Researcher: The target is the Bacillus phage gp6-like head-tail connector protein: MLEEVKRYLRIDGDEEDQDIESFINTAKQDLIDAGVNENRLVTDLGKTAIKIIVGSLYDGEESKLSKTLLNIITKLKYCGEAP

The starting minibinder is: SRRRRRRRRRRALIQLTYEAIDLIIDLIKKMPEFSEEEIEELEEEADEIKEVLREAAAKDLDDDDIDEAFEEIGDMLEDLADKIFDIIERHARQ

Co-folded model of the target and the binder:
């Protein structure tokens, strides 16, 4: 996950790896707290949600675009099949 | 150099959003809450958003133009989200 996030953020070095790992862990916990099942975090859509949250944490700002995508992704995790 | 990195990350968010929309539609197509007609309507709206995203990705936009594009795309995405949520909530009430 770390290397995928670094690629999205366009980060080349190792200097920020601990900070980025901390942001990744925060993003995962935020999604779990919002009700996303932990085993869905490894799906392509779950990874997309993690990247969006980490980007907002890293930049210190959240766009309307990011916020709306997260709302859709979070809600869709509850729809479909019952656990 | 931080301004340049931030601009590159905002362009990367455009690409990530394009991919996210495809993933969202793929998931919706597998969900029993959505009728064939509703899926077709949502696909048409998603295609409109993707066209705006494609145009934004192709242009060499400055910071102000990118902000304006993000606002427009965000508004369109909110409209899509509202329709998705309305359908989900209708089924949850049955």
């Amino acid at each position: 996950m770390l290397e995928e996030v670094k690629r999205y953020l366009r980060i080349d070095g190792d200097e920020e790896d601990q900070d980025i790992e901390s942001f990744i862990n925060t993003a995962k916990q935020d999604l779990i707290d919002a009700g996303v099942n932990e085993n869905r975090l490894v799906t392509d859509l779950g990874k997309t949600a993690i990247k969006i949250i980490v980007g907002s944490l890293y930049d210190g700002e959240e766009s309307k675009l990011s916020k709306t995508l997260l709302n859709i992704i979070t809600k869709l995790k509850y729809c479909g099949e019952a656990p | 150099s931080r301004r340049r990195r931030r601009r590159r990350r905002r362009r990367a968010l455009i690409q990530l959003t394009y991919e996210a929309i495809d993933l969202i539609i793929d998931l919706i197509k597998k969900m029993p809450e959505f009728s064939e007609e509703e899926i077709e309507e949502l696909e048409e709206e998603a295609d409109e958003i993707k066209e705006v995203l494609r145009e934004a990705a192709a242009k060499d936009l400055d910071d102000d133009d990118i902000d304006e594009a993000f606002e427009e795309i965000g508004d369109m995405l909110e409209d899509l989200a509202d329709k998705i949520f309305d359908i989900i909530e209708r089924h949850a009430r049955q």

Modeller: All structures and binding changes here are computed predictions, not measurements.

Researcher: Does R9N+L77Q weaken or strengthen binding?

Modeller: Weakens it, by prediction. Binder Asn9 trades a salt bridge to target Asp59 for a hydrogen bond and loses target Leu9 and Tyr58. Binder Gln77 reaches the target backbone but gives up its Leu69 and Ile72. We keep the starting design.

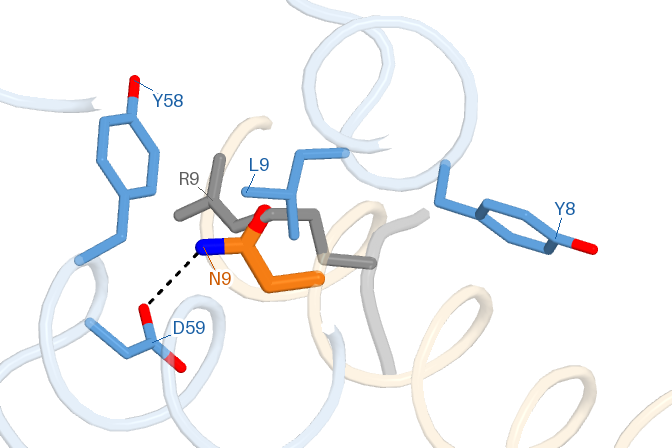
R9N beside target Tyr58 and Asp59, with the old side chain gray, the new orange and target residues blue. Here and below, any dashes link polar atoms that lie close in one sampled model; the text goes by what most predictions agree on, which may be fewer bonds.

Researcher: Is L16Q+M31H harmful or helpful?

Modeller: Very harmful, the predictions suggest. Binder Gln16 exchanges target Thr48 and Lys51 for Ile52, and the binder's loop residue His31 loses target Leu76. Both sites may prefer nonpolar side chains.

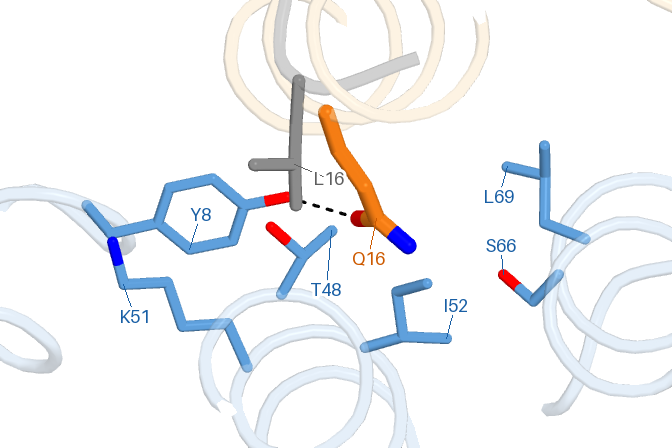
L16Q among target Tyr8, Thr48, Lys51 and Ile52.

Researcher: Should I expect D75W+L77W+F85D to leave binding intact, or change it?

Modeller: Expect a change for the worse. Binder Trp77 adds contact with target Leu65, but binder Trp75 forfeits the salt bridge to target Lys64. Binder Asp85 pairs with target Lys75 while losing Asn71 and Ile72, perhaps a poor exchange.

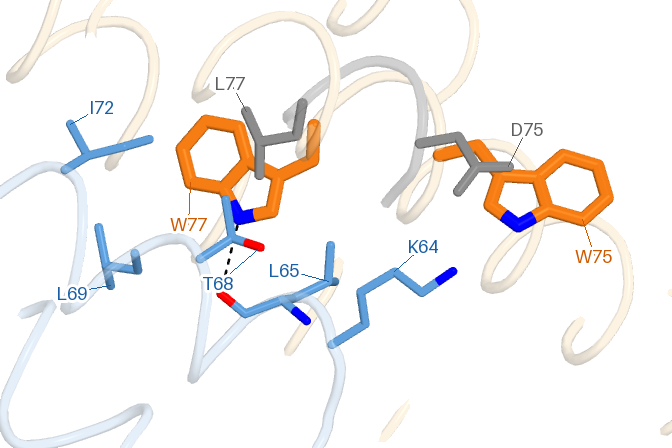
L77W and D75W near target Lys64, Leu65 and Ile72.

Researcher: Pick the word for the E40R+L77A variant's binding: stronger or weaker?

Modeller: Stronger, as modelled, making this the best design so far. Binder position 40 stays off the interface, and Ala77 retains only target Thr68. However, binder Ile24 and Ile28 gain target Ile73 and Leu76 respectively, so the smaller residue may let helix 1 settle closer.

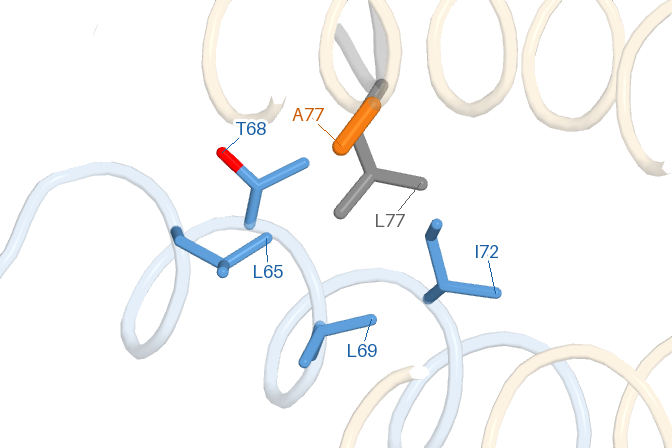
L77A facing target Thr68, Leu69 and Ile72.

Researcher: If we make E55D+E71D+D75N, do we lose affinity?

Modeller: No, predicted affinity is kept, though the mutations aren't adopted. Binder positions 71 and 75 lose their salt bridges to target Lys64, with Asn75 hydrogen-bonding instead, which may suffice. Binder position 55 remains out of contact.

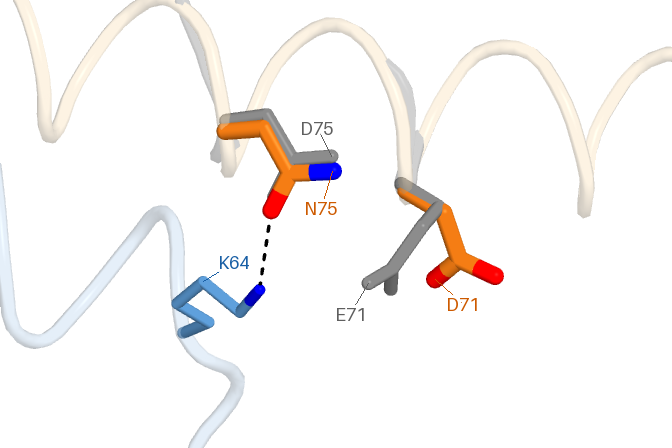
D75N and E71D around target Lys64.

Researcher: Tag the L16Y+E71D variant: better, worse or tie.

Modeller: Worse, by a wide predicted margin. Binder Tyr16 loses target Thr48, and binder Leu13 leaves target Leu65. Since the previous variant tolerates E71D and its lost salt bridge, tyrosine's bulk is the likelier problem.

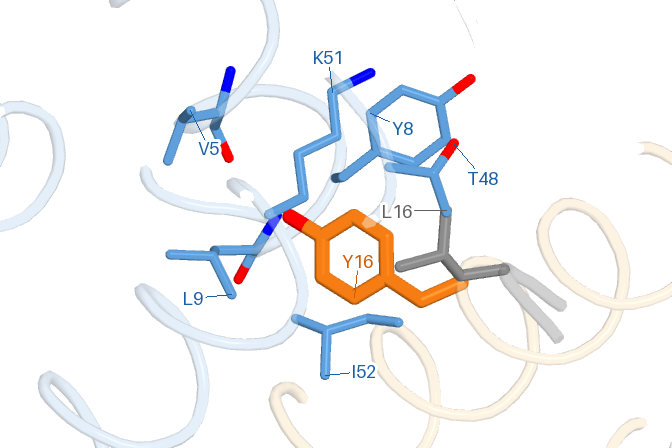
L16Y among target Tyr8, Thr48 and Lys51.

Researcher: Does F70I+E78Q weaken or strengthen binding?

Modeller: Strengthens it, in the model, and both mutations carry forward. Binder Ile70 keeps target Leu65 while releasing Ser63. Binder Gln78 still lies against target Lys64 and Thr68, and its amide adds a hydrogen bond to that threonine. Either mutation could be responsible.

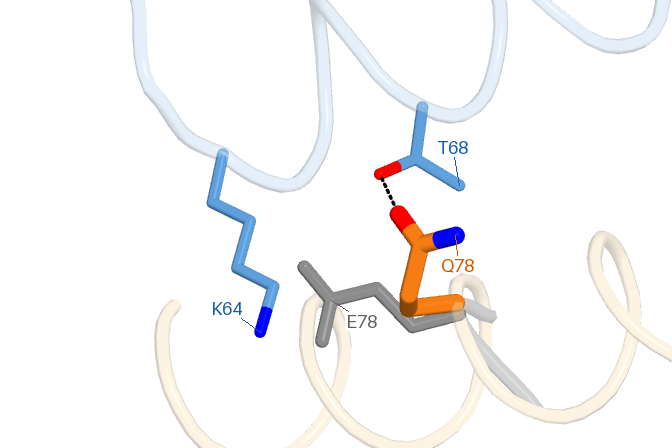
E78Q beside target Lys64 and Thr68.

Researcher: Is E33A+I73R harmful or helpful?

Modeller: Harmful, going by the prediction. Binder Arg73 only grazes target Leu65, which binder Leu13 also loses; a charge probably suits this greasy patch poorly. E33A removes just a faint contact with target Cys79.

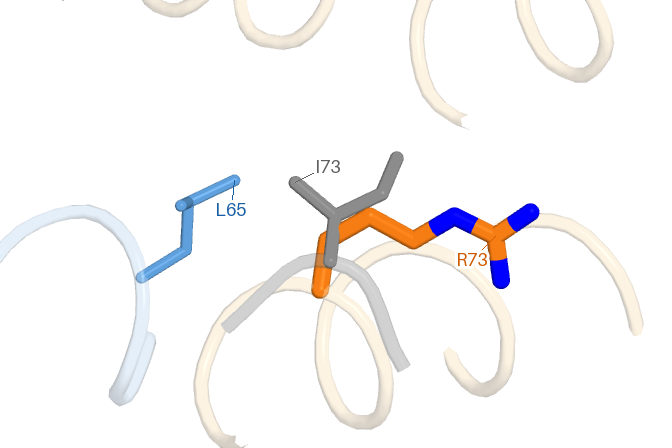
I73R next to target Leu65.

Researcher: Should T17V+I70F leave binding intact, or change it?

Modeller: Change it, much for the worse, as computed. Both binder residues still meet target Leu65, and Val17 keeps target Leu69, so their own contacts don't explain it. Elsewhere, binder Leu13 loses target Leu65, and binder Gln78 its packing against target Lys64 and Thr68.

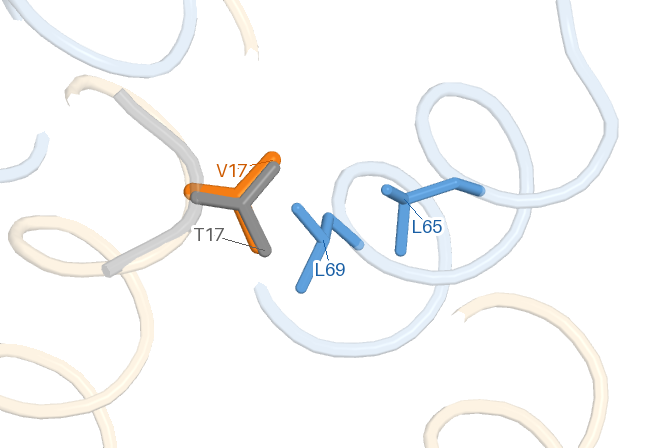
T17V beside target Leu65 and Leu69.

Researcher: Is binding stronger or weaker with R2A+L13F+I88M?

Modeller: Stronger, by prediction, and this becomes the best design so far. Binder Phe13 extends beyond target Leu65 to Ile52 and Ser66, while binder Met88 adds target Leu76 to Lys75 and Cys79. Both plausibly fill hydrophobic space better, though neither is tested alone. Binder position 2 makes no lasting contact.

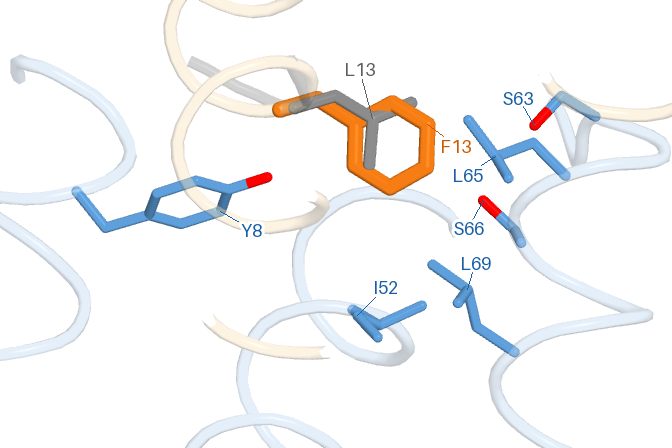
L13F among target Ile52, Leu65 and Ser66.

Researcher: If we make F13V+M31F+D75E, do we lose affinity?

Modeller: Yes, predicted affinity falls sharply. Binder Val13 seems too short, losing target Ile52 and Ser66 and merely brushing Leu65. Binder Glu75 drops the salt bridge to target Lys64. Binder Phe31 adds target Cys79 without rescuing the variant.

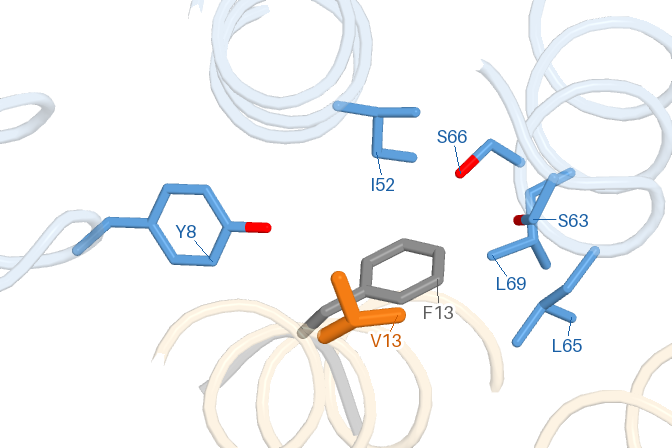
F13V among target Tyr8, Ile52, Leu65 and Ser66.

Researcher: Tag M31L+M88W: better, worse or tie.

Modeller: A predicted tie, so neither is kept. Both binder positions pull back from target Leu76, but binder Phe34 moves onto it and binder Glu89 pairs with target Lys75, possibly compensating.

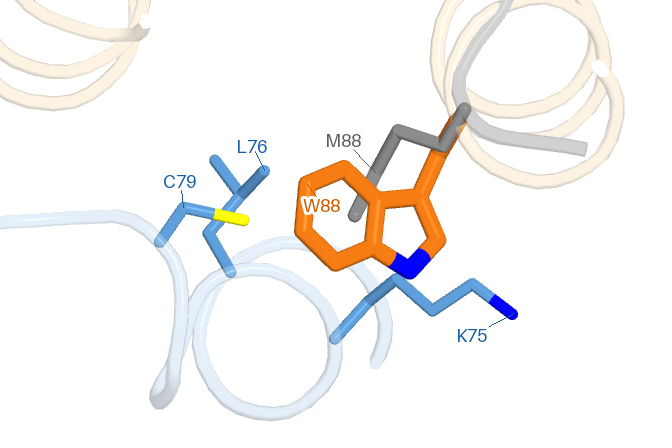
M88W near target Lys75, Leu76 and Cys79.

Researcher: Does I28R+I73L+F85Y weaken or strengthen binding?

Modeller: Weakens it greatly in the model, and the binder shifts position. Its Tyr85 loses target Asn71 and Ile72, its Leu73 hardly reaches target Leu65, and its Arg28 puts a charge beside target Leu76. Any of these could contribute.

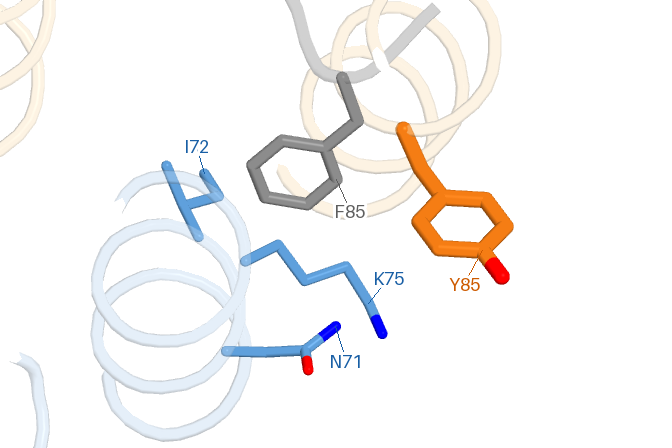
F85Y facing target Asn71, Ile72 and Lys75.

Researcher: Is Q15W+A81S harmful or helpful?

Modeller: Neither, the prediction suggests, so the best design so far stands. Binder Trp15 loses only a glancing contact with target Arg10. Binder Ser81 still meets target Ile72, probably because it remains small.

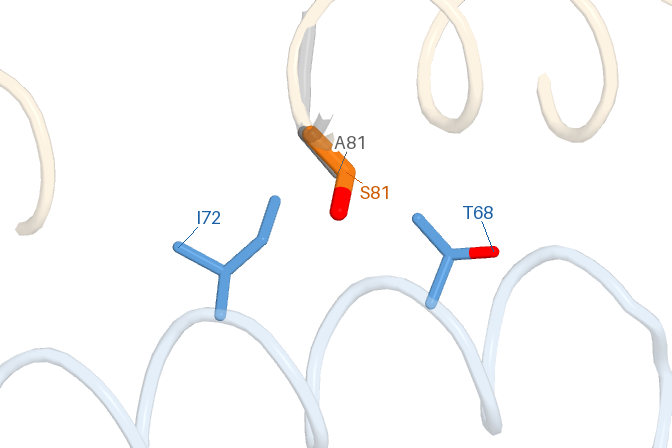
A81S beside target Thr68 and Ile72.

Researcher: Should I expect L16E+I21V+I28M to leave binding intact, or change it?

Modeller: Expect a large change for the worse. The binder can't be placed reliably, so its new contacts are unknown. A charge replacing binder Leu16, which sits against target Tyr8, Thr48 and Lys51, is a plausible cause.

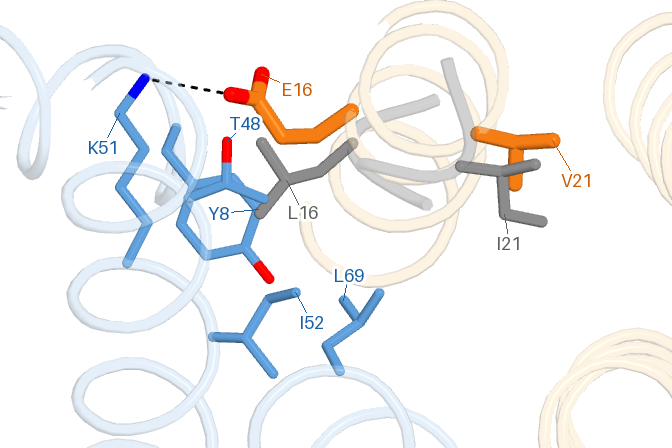
L16E and I21V with target Tyr8, Thr48, Lys51 and Leu69.

Researcher: Pick the word for A12L+K30W: stronger or weaker?

Modeller: Weaker, as modelled. Binder Leu12 keeps target Tyr8 and adds Arg10, while binder Trp30 stays clear of the target. Binder Met88 loses target Cys79, but the contacts offer no clear explanation.

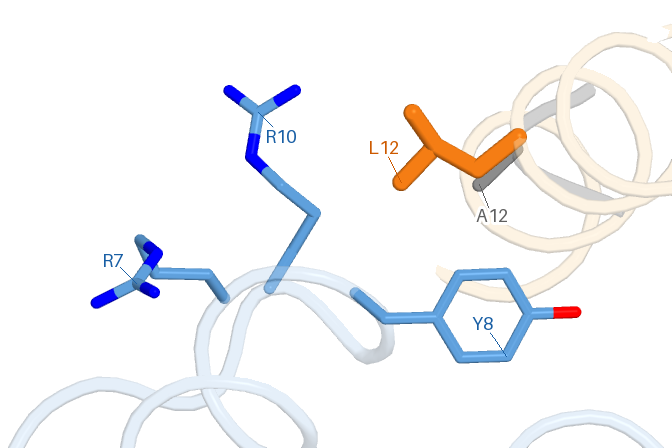
A12L near target Arg7, Tyr8 and Arg10.

Researcher: If we make I70Y+A81Y, do we lose affinity?

Modeller: Yes, computed affinity falls steeply. Binder Tyr70 nearly leaves target Leu65. Binder Tyr81 spreads across target Asn71, Ile72 and Lys75, perhaps crowding its neighbours: binder Ile84 and Phe85 lose target Ile72 and Asn71 respectively.

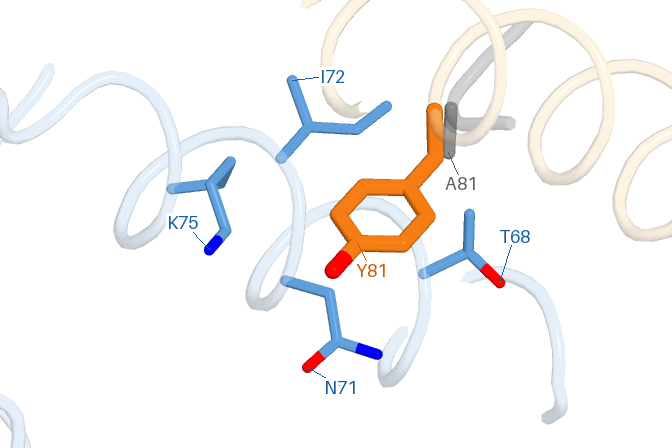
A81Y facing target Asn71, Ile72 and Lys75.

Researcher: Tag T17N+L27W+G74F: better, worse or tie.

Modeller: Far worse, by prediction. Binder Asn17 hydrogen-bonds to target Ser66, binder Trp27 reaches the target's tail, and binder Phe74 meets target Lys64. Yet binder Phe13 loses target Ile52 and Leu65, suggesting the additions disturb more valuable packing.

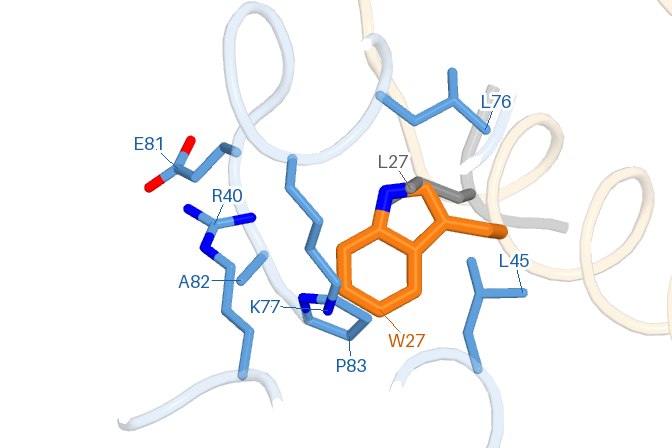
L27W among target Leu45, Leu76, Lys77 and Pro83.

Researcher: Does M31T+G74E weaken or strengthen binding?

Modeller: Weakens it, in the model. Binder Thr31 swaps target Leu76 for Cys79. Binder Glu74 presses against target Lys64 and Leu65, possibly displacing binder Asp75 and Ile70, which lose their salt bridge and packing there.

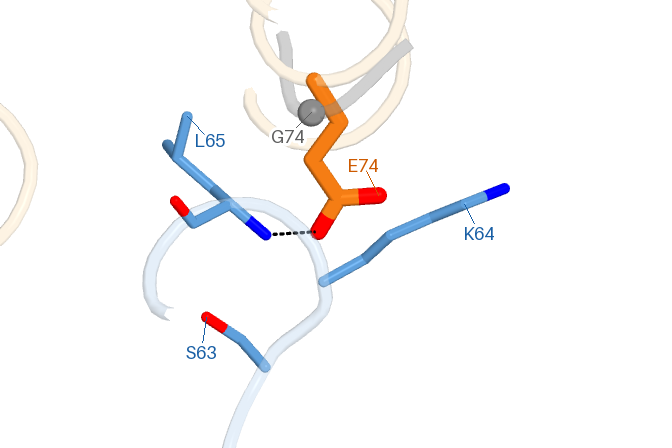
G74E beside target Ser63, Lys64 and Leu65.

Researcher: Which design is best overall?

Modeller: The one carrying R2A+L13F+E40R+F70I+L77A+E78Q+I88M. It has a confidently modelled interface and is predicted to bind far better than the start: SARRRRRRRRRAFIQLTYEAIDLIIDLIKKMPEFSEEEIRELEEEADEIKEVLREAAAKDLDDDDIDEAIEEIGDMAQDLADKIFDIMERHARQ

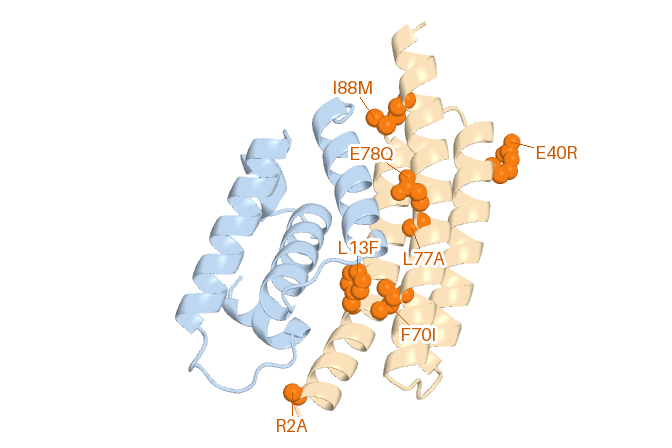
The final complex, with the target pale blue, the binder pale orange and side chains differing from the start as orange spheres.

Researcher: What does this target want from a binder?

Modeller: The predictions favor closely fitted hydrophobic side chains on helices 1 and 3, though mutations come in groups, so individual preferences are inferred. On helix 1, that means binder Phe13 spanning target Ile52 and Leu65, binder Leu16 against target Tyr8, Thr48 and Lys51, and binder Ile24, Leu27 and Ile28 around target Leu76.

On helix 3, they favor isoleucines at 70 and 73 for target Leu65, small residues at 74, 77 and 81, phenylalanine at 85 for target Ile72, and methionine at 88 for target Leu76 and Cys79. Polar contacts complete the interface: binder Arg6, Arg9 and Gln78 meet target Glu61, Asp59 and Thr68 respectively, while salt bridges to target Lys64 look replaceable.

They argue against replacing binder Leu16, shrinking position 13, putting charge at 73, or adding bulk at 74 or 81. Extra contacts tend not to help when existing packing is lost in exchange.